The surface covered by the binder was a largely helical face of a DUF2019 domain-containing protein from Eubacteriales, where aromatic and aliphatic side chains lay among polar and charged ones. The binder was a nanobody, numbered here sequentially along its chain rather than by an antibody scheme. All structures and binding outcomes below were predicted by computation, and nothing was measured.

Target sequence: MEQVQRLIEEFITACMRLQESEEAGDYKTTNLQYDKLKKIRANLRTIGKHAFEEIIPLISNENIYVRYNAAFSIIPIEPEKARNTLNEIANSRGIIAFTSKMTLQEWDNGNLKFD

Starting nanobody: QVQLVESGGGLVQAGDSLRLSCAASGRTFSSYVMGWFRQALGKEREFVAVISTTGSNTYYTDSVKGRFTISRDNAKNTVYLQMNSLKPEDTAVYYCARNDNNRFYGFTFDGAYTYWGQGTQVTVSS

Predicted starting complex, target first:
């Protein structure tokens, strides 16, 4: 439980850093944070299904990058919730809205790949 | 090998319009996100616009919103940049670029694009 809570807090922190780095044009930091998110998802899966499911509530987080990355992560386990969240983000502003539109398009085409 | 060739640049006056074209070689053009960047003398290359694989979604840097329109014709392997109400500050070499990575981020960063054209000069006099 403490390990899972720590991983979820790290997930949120990484997403907030993604927003900062993308808005600042810092591609190297953006890449590092997305790689960190992949590692966090892998660690949660290793702990178990219950641990990975702790990402689900993050689709309601106040930060749009947290919502996007949570929705993307849960596509395999909660596809309806993921799609609804991605559609909401796609109708917003900024580059994250463009990213969400691309994710939905690739999902509909059967081209999404999951870690 | 992928080649991208820009055309349509030139010398114009403030308020004029230009349409840039970027012809892409090779098959599977419709599988790639395409972007336009520009580089003014003495400055770093900066993002201008990006278009989704189908052309249905676009994103622009703030300084060109409402004036520039990115579009694509996947049957002709071509991406366009319609530039209206040109200003002297739009003077730059314009580059088209193809995003080949499998990540859904970084579309405004030149480092996310693998193939680049040689550029076309746009000069806007006052």
């Amino acid at each position: 439980m403490e390990q899972v809570q720590r991983l979820i807090e790290e997930f949120i922190t990484a997403c907030m850093r993604l927003q900062e780095s993308e808005e600042a044009g810092d591609y190297k930091t953006t890449n590092l944070q997305y790689d960190k998110l992949k590692k966090i998802r892998a660690n949660l899966r290793t702990i178990g299904k219950h641990a990975f499911e702790e990402i689900i509530p993050l689709i309601s987080n106040e930060n749009i990058y947290v919502r996007y990355n949570a929705a993307f992560s849960i596509i395999p386990i909660e596809p309806e919730k993921a799609r609804n969240t991605l559609n909401e983000i796609a109708n917003s502003r900024g580059i994250i809205a463009f990213t969400s539109k691309m994710t939905l398009q690739e999902w509909d085409n059967g081209n999404l790949k999951f870690d | 090998q992928v080649q991208l060739v820009e055309s349509g640049g030139g010398l114009v006056q403030a308020g004029d319009s230009l349409r840039l074209s970027c012809a892409a070689s090779g098959r599977t053009f419709s599988s790639y996100v395409m972007g336009w960047f520009r580089q003014a003398l003495g400055k770093e290359r900066e993002f201008v616009a990006v278009i989704s694989t189908t052309g249905s979604n676009t994103y622009y840097t703030d300084s060109v919103k409402g004036r520039f329109t990115i579009s694509r014709d996947n049957a002709k392997n071509t991406v366009y940049l319609q530039m209206n109400s040109l200003k002297p500050e739009d003077t730059a070499v314009y580059y088209c670029a193809r995003n080949d990575n499998n990540r859904f981020y970084g579309f405004t960063f030149d480092g996310a694009y693998t193939y680049w054209g040689q550029g076309t000069q746009v000069t806007v006099s006052s």

In the starting model, the nanobody's CDR2 lay against target Phe98, Lys101 and Gln105. Its CDR3 stretched from target Glu22 and Tyr27, past Tyr34 and Ile95, to Leu112. Each trial introduced several mutations into the parent, the best design up to that point.

The first trial, p.Thr53Ser/p.Phe104Pro/p.Thr108Arg, was expected to enhance affinity. The pose shifted, and in CDR2 the smaller Ser53 traded threonine's hydrogen bond to target Gln105 for bonds to Glu106 and Asn111. In CDR3, Pro104 kept contact with target Leu112 but gave up phenylalanine's other packing and, lacking an amide hydrogen, its backbone bond to Thr99. Arg108 still lay against target Ile95 and also reached the backbone of Glu22. The new polar contacts plausibly outweighed the losses, although no single mutation could be credited. This variant became the parent.

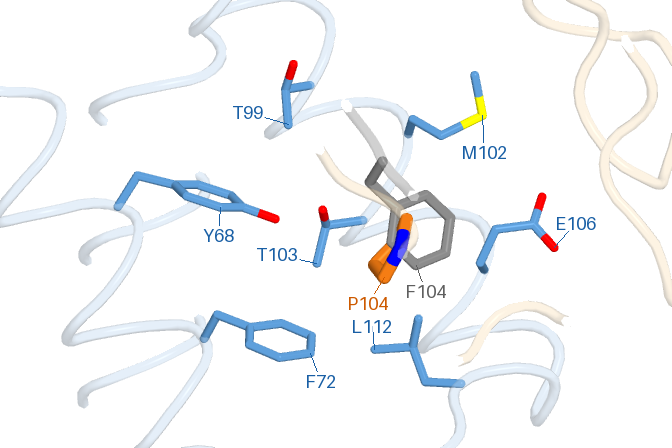
The p.Phe104Pro site near target Thr99, Met102, Glu106 and Leu112, with the old side chain in gray, the new one in orange and target residues in blue. Dashes in these pictures mark polar contacts in a single prediction; a bond that most other predictions lack is treated as absent in the text.

With p.Ser52Gln/p.Asp100Tyr, the modelled interaction got weaker. The longer Gln52 packed against target Met102 and Gln105 and bonded to Glu106, but the hydrogen bonds that binder residues 52, 54 and 56 had made to Gln105 all disappeared. Tyr100 found no lasting partner. Lengthening one side chain had apparently disturbed a network built from short ones.

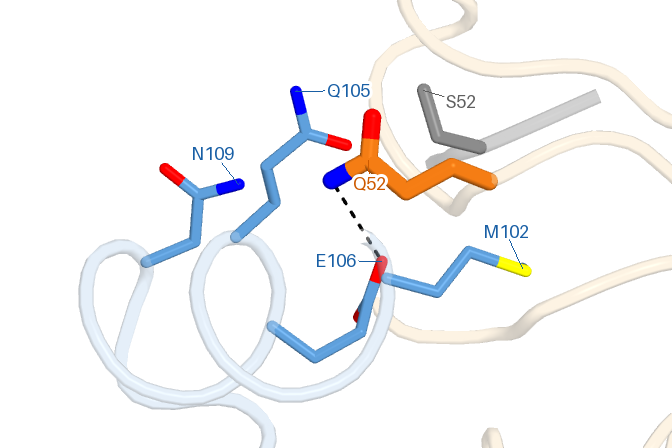
The p.Ser52Gln site beside target Met102, Gln105 and Glu106.

The variant p.Ser56Leu/p.Tyr59Phe/p.Gly106His scored below the parent. Leu56 could not reproduce serine's hydrogen bond to target Gln105, and Phe59 held target Phe98 but let go of Ile95. His106 added packing against target Tyr34, which seemingly did not repay the losses in CDR2.

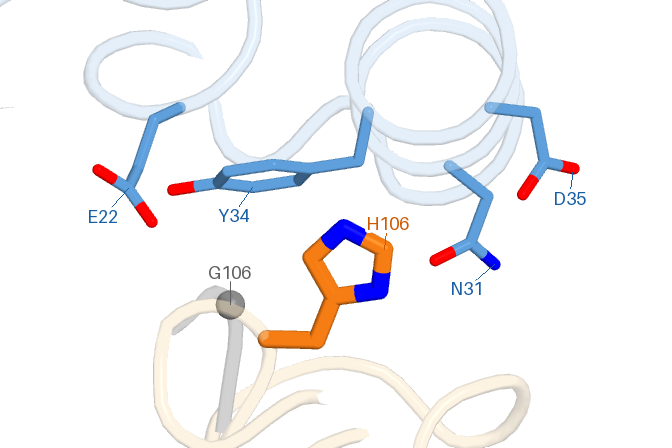
The p.Gly106His site among target Glu22, Asn31, Tyr34 and Asp35.

Next came p.Asp100Gly/p.Gly106Asn/p.Ala112Asn, which was superior by the score. Where glycine had only grazed the target, Asn106 packed against Thr30 and Tyr34 and hydrogen-bonded to the backbone of Tyr27. Gly100 made no lasting contact, and Asn112 merely brushed target Asn31. A compact amide that could both fill space and bond to the main chain was thus the likeliest source of the gain, which came despite binder Arg103 approaching the similarly charged target Lys38. All three mutations were carried forward.

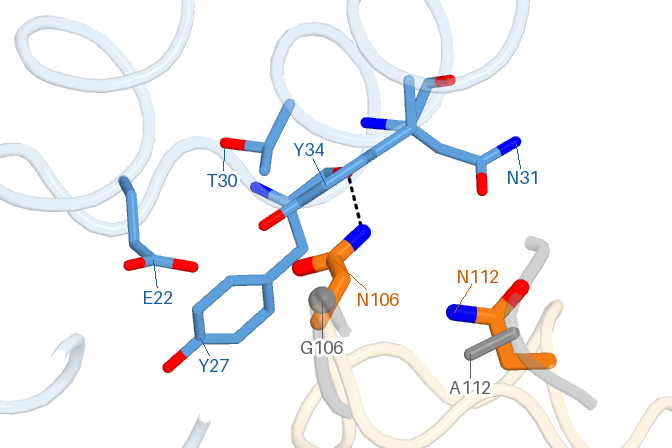
The p.Gly106Asn and p.Ala112Asn sites with target Tyr27, Thr30, Asn31 and Tyr34.

The pair p.Ser53Thr/p.Arg108Thr was expected to reduce affinity greatly. Both mutations restored starting residues. Ser53 had by now been bonding to target Glu106, Asn109 and Asn111, whereas Thr53 kept none of these bonds, perhaps because its extra methyl group did not fit. Thr108 retained target Tyr27 but lost Ile95 and the backbone of Glu22. At least one of the two earlier mutations therefore seemed to matter in this setting.

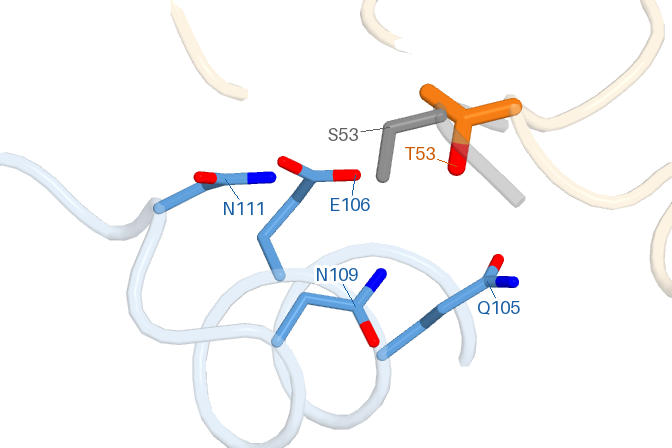
The p.Ser53Thr site facing target Gln105, Glu106, Asn109 and Asn111.

For p.Ser31Asn/p.Ser53Arg/p.Phe107Ser, the modelled interaction became much weaker. Arg53 formed a salt bridge with target Glu106, but in place of serine's hydrogen bonds. In CDR1, binder Asn31 lost the backbone bond to target Asn111. Ser107 was too small to cover target Ile95 and Phe98 as phenylalanine had. A new charge pair was evidently not enough to offset these changes.

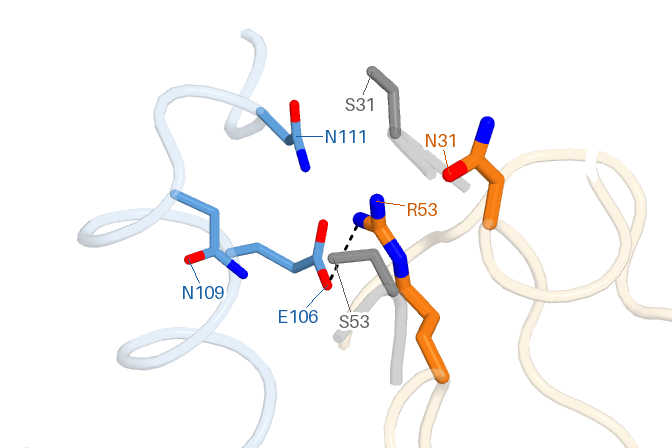
The p.Ser53Arg and p.Ser31Asn sites near target Glu106, Asn109 and Asn111.

The variant p.Tyr105Leu/p.Phe107Asn scored far below the parent. Its binding position could not be modelled with confidence, so no new contacts could be assigned. In the parent, Tyr105 had rested on target Tyr34 and Phe72, and Phe107 on Ile95 and Phe98. Removing both rings may have taken away too much of the nonpolar surface that seated CDR3.

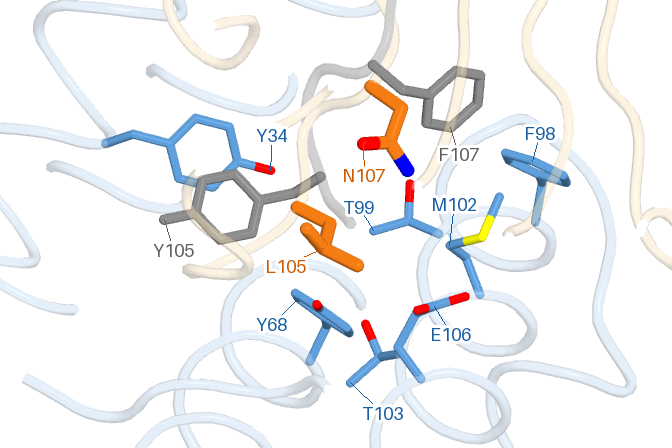
The p.Tyr105Leu and p.Phe107Asn sites with target Tyr34, Tyr68, Phe98 and Met102.

In the trial of p.Tyr105Trp/p.Arg108Leu/p.Phe109Val, the variant was markedly inferior by the score. The larger Trp105 added target Tyr68 to Tyr34 and Phe72. Leu108 preserved the packing on target Tyr27 and Ile95 but could not bond to Glu22, and Val109 no longer reached target Lys28. Binder Ser53 also lost bonds across the interface, suggesting that the changes in CDR3 had affected the fit of CDR2.

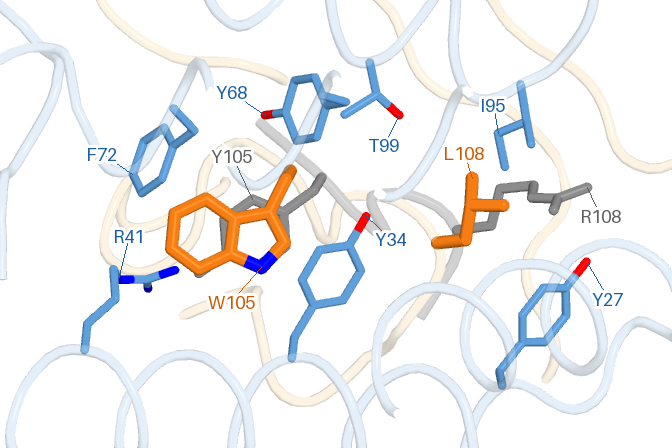
The p.Tyr105Trp and p.Arg108Leu sites among target Tyr27, Tyr34, Tyr68, Phe72 and Ile95.

Introducing p.Tyr59Phe/p.Asn112Phe was expected to reduce affinity sharply. Phe59 lay against target Ile95 and Phe98 just as tyrosine had, while Phe112 gave up only a glancing touch on target Asn31. The contacts did not explain so large a drop.

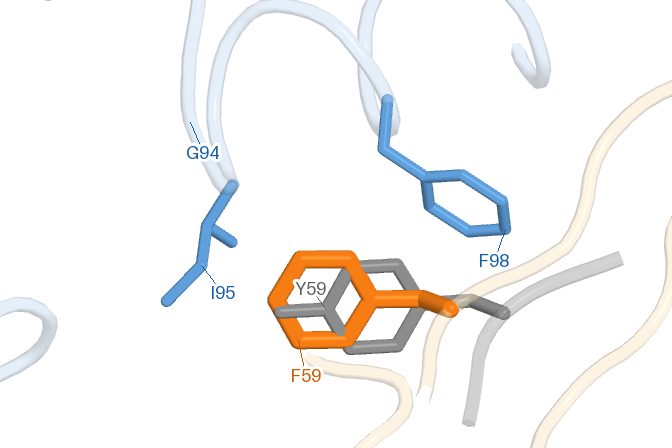
The p.Tyr59Phe site beside target Gly94, Ile95 and Phe98.

With p.Ser53Ala/p.Pro104Tyr/p.Phe107Ile, the modelled interaction was essentially unchanged. Ala53 lost all of serine's hydrogen bonds, and Ile107 kept target Phe98 but not Ile95. Tyr104, however, covered proline's target partners, Met102, Thr103 and Leu112, and extended to Phe72 and Glu106. Broader packing may have balanced the losses, or small size may have mattered more than bonding at position 53. The parent was retained.

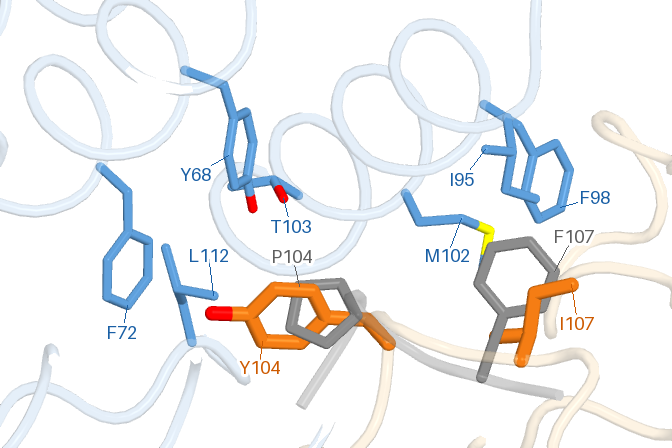
The p.Pro104Tyr and p.Phe107Ile sites with target Phe72, Ile95, Phe98, Met102 and Leu112.

The combination p.Ser52Tyr/p.Ser56Asn/p.Phe109Ile scored well below the parent. No reliable pose emerged for it. In the parent, Ser52 had sat against target Met102, Ser56 had bonded to Gln105, and Phe109 had covered Tyr27, Lys28 and Asn31. Crowding by a bulky ring at position 52 was one possible cause, but the mutations could not be separated.

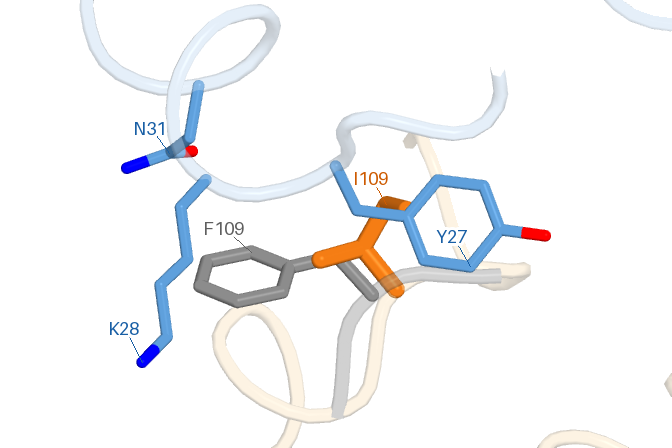
The p.Phe109Ile site near target Tyr27, Lys28 and Asn31, with the variant laid onto the parent's pose.

The variant p.Ser31Gly/p.Tyr59Gln/p.Tyr105Phe was inferior by the score. Phe105 still packed on target Tyr34 and Phe72, so those contacts did not require a hydroxyl. Gly31 lost the backbone bond to target Asn111, and both Gln59 and the unchanged binder Phe107 parted from target Ile95. Poorer coverage of that nonpolar side chain may have contributed.

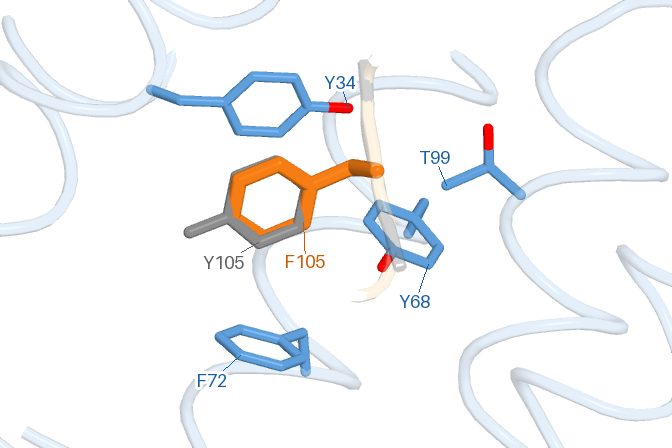
The p.Tyr105Phe site among target Tyr34, Tyr68, Phe72 and Thr99.

Under p.Tyr59Val/p.Asn102Ile/p.Phe107Met, the modelled interaction weakened greatly. Ile102 remained beside target Asn111 but had no amide with which to bond to its backbone. Val59 reached only target Phe98, and the flexible Met107 left both Ile95 and Phe98, just brushing Met102. All three new residues were hydrophobic, yet they appeared to match the surface less well than those they replaced.

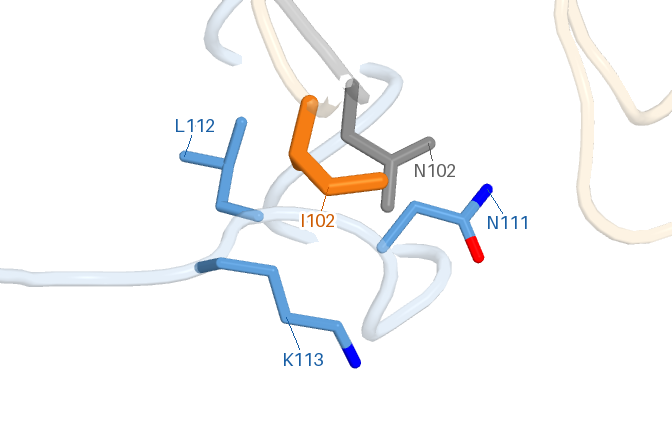
The p.Asn102Ile site next to target Asn111, Leu112 and Lys113.

The pair p.Asn57Leu/p.Asn101Asp was expected to enhance affinity. Asn57 had made only marginal contacts, whereas Leu57 packed against target Phe98, Lys101 and Gln105. Leucine suits such a site, since an aromatic ring and the carbon stems of long polar side chains offer nonpolar surface. Asp101, like asparagine before it, hardly reached target Lys113, though a distant attraction could have helped. Despite the loss of the bond from binder Ser53 to target Asn109, this variant became the parent.

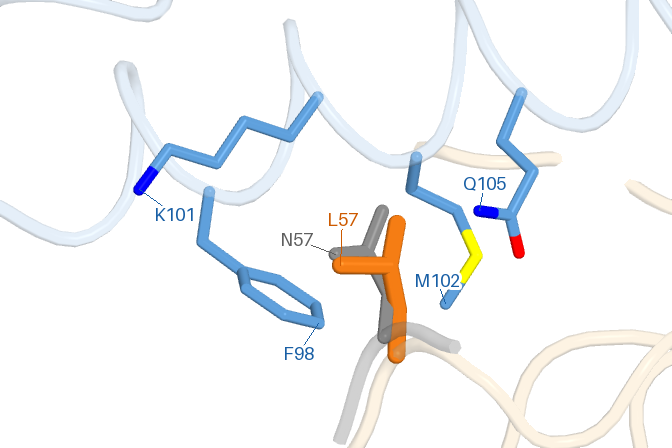
The p.Asn57Leu site against target Phe98, Lys101, Met102 and Gln105.

The variant p.Gly55Lys/p.Ser56Asn/p.Asn106Pro scored far below this parent. Lys55 found no partner, and Asn56 preserved the bond to target Gln105. Pro106 kept target Tyr34 but lost Thr30 and the backbone bond to Tyr27. The pose shifted, and binder Pro104 came away from target Met102, Thr103 and Leu112. Proline's constrained backbone at position 106 may have reshaped the loop.

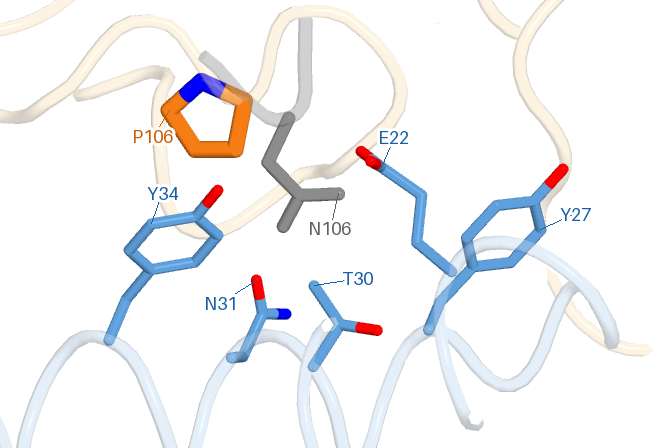
The p.Asn106Pro site with target Tyr27, Thr30, Asn31 and Tyr34.

Making p.Pro104Glu/p.Arg108Asn/p.Phe109Leu was expected to reduce affinity substantially. Glu104 abandoned proline's largely nonpolar site for target Tyr34, Lys38 and Phe72, and formed a salt bridge with Arg41. Asn108 lost target Tyr27, while Leu109 exchanged target Lys28 for Thr30 and Tyr34. Binder Tyr105 and Asn106 lost contacts too, so the salt bridge seemed to come at the price of a rearranged CDR3.

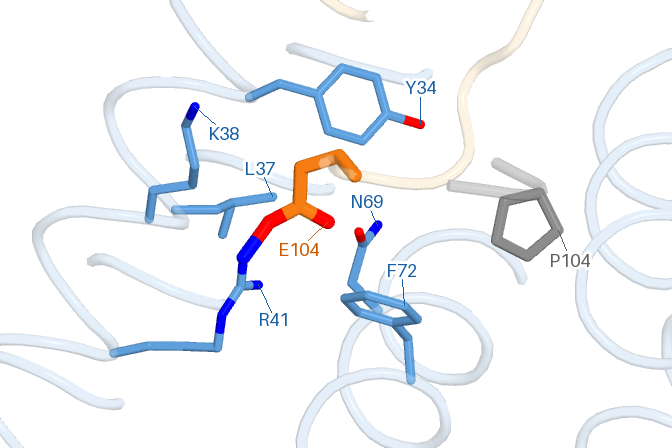
The p.Pro104Glu site near target Tyr34, Lys38, Arg41 and Phe72, with the parent laid onto the new pose.

For p.Ser31Arg/p.Ser56Asp/p.Tyr59Ser, the modelled interaction got much weaker. Arg31 bonded to the backbone of target Gly110 but brought its positive charge close to Lys113. Asp56 lost the bond to target Gln105, and the small Ser59 no longer reached target Ile95. Repulsion and lost contacts probably acted together, and the parent stood.

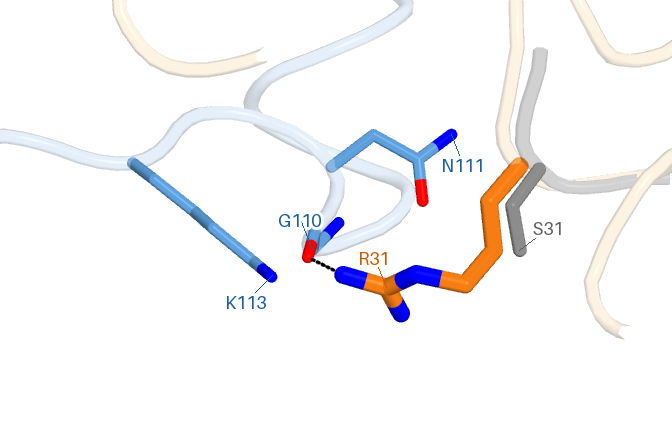
The p.Ser31Arg site beside target Gly110, Asn111 and Lys113.

The best design overall was therefore p.Thr53Ser/p.Asn57Leu/p.Asp100Gly/p.Asn101Asp/p.Phe104Pro/p.Gly106Asn/p.Thr108Arg/p.Ala112Asn. It scored far above the starting nanobody, and its interface was predicted with confidence.

Final nanobody: QVQLVESGGGLVQAGDSLRLSCAASGRTFSSYVMGWFRQALGKEREFVAVISSTGSLTYYTDSVKGRFTISRDNAKNTVYLQMNSLKPEDTAVYYCARNGDNRPYNFRFDGNYTYWGQGTQVTVSS

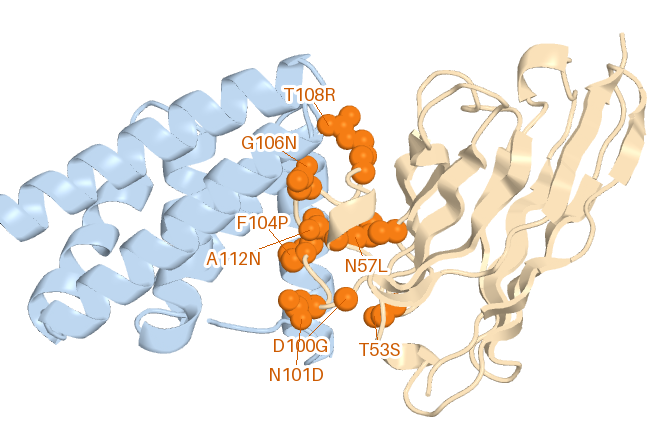
The final complex, with the target in pale blue, the binder in pale orange and the side chains that differ from the start as orange spheres.

The predictions favored a binder that covered the target's nonpolar patches with well-matched shapes. Binder Tyr59 and Phe107 lay over target Ile95 and Phe98, with Leu57 extending the coverage to Lys101. CDR3 placed an aromatic ring at position 105 against target Tyr34 and Phe72, and the long Arg108 and aromatic Phe109 against Tyr27. Position 104 met target Met102, Thr103 and Leu112 with proline or, in one equally rated variant, tyrosine.

Around this packing, the predictions favored short, neutral hydrogen-bonding side chains. Binder Ser52, Thr54 and Ser56 surrounded target Gln105, Ser53 and Asn102 engaged Glu106 and Asn111, and Asn106 reached the backbone of Tyr27. Because mutations always came in groups, these preferences remained inferences. They argued against enlarging binder positions 52 and 53, replacing Tyr59 or Phe109, making position 107 small or polar, putting proline at 106, adding positive charge near target Lys113, and trading established packing or hydrogen bonds for a lone salt bridge.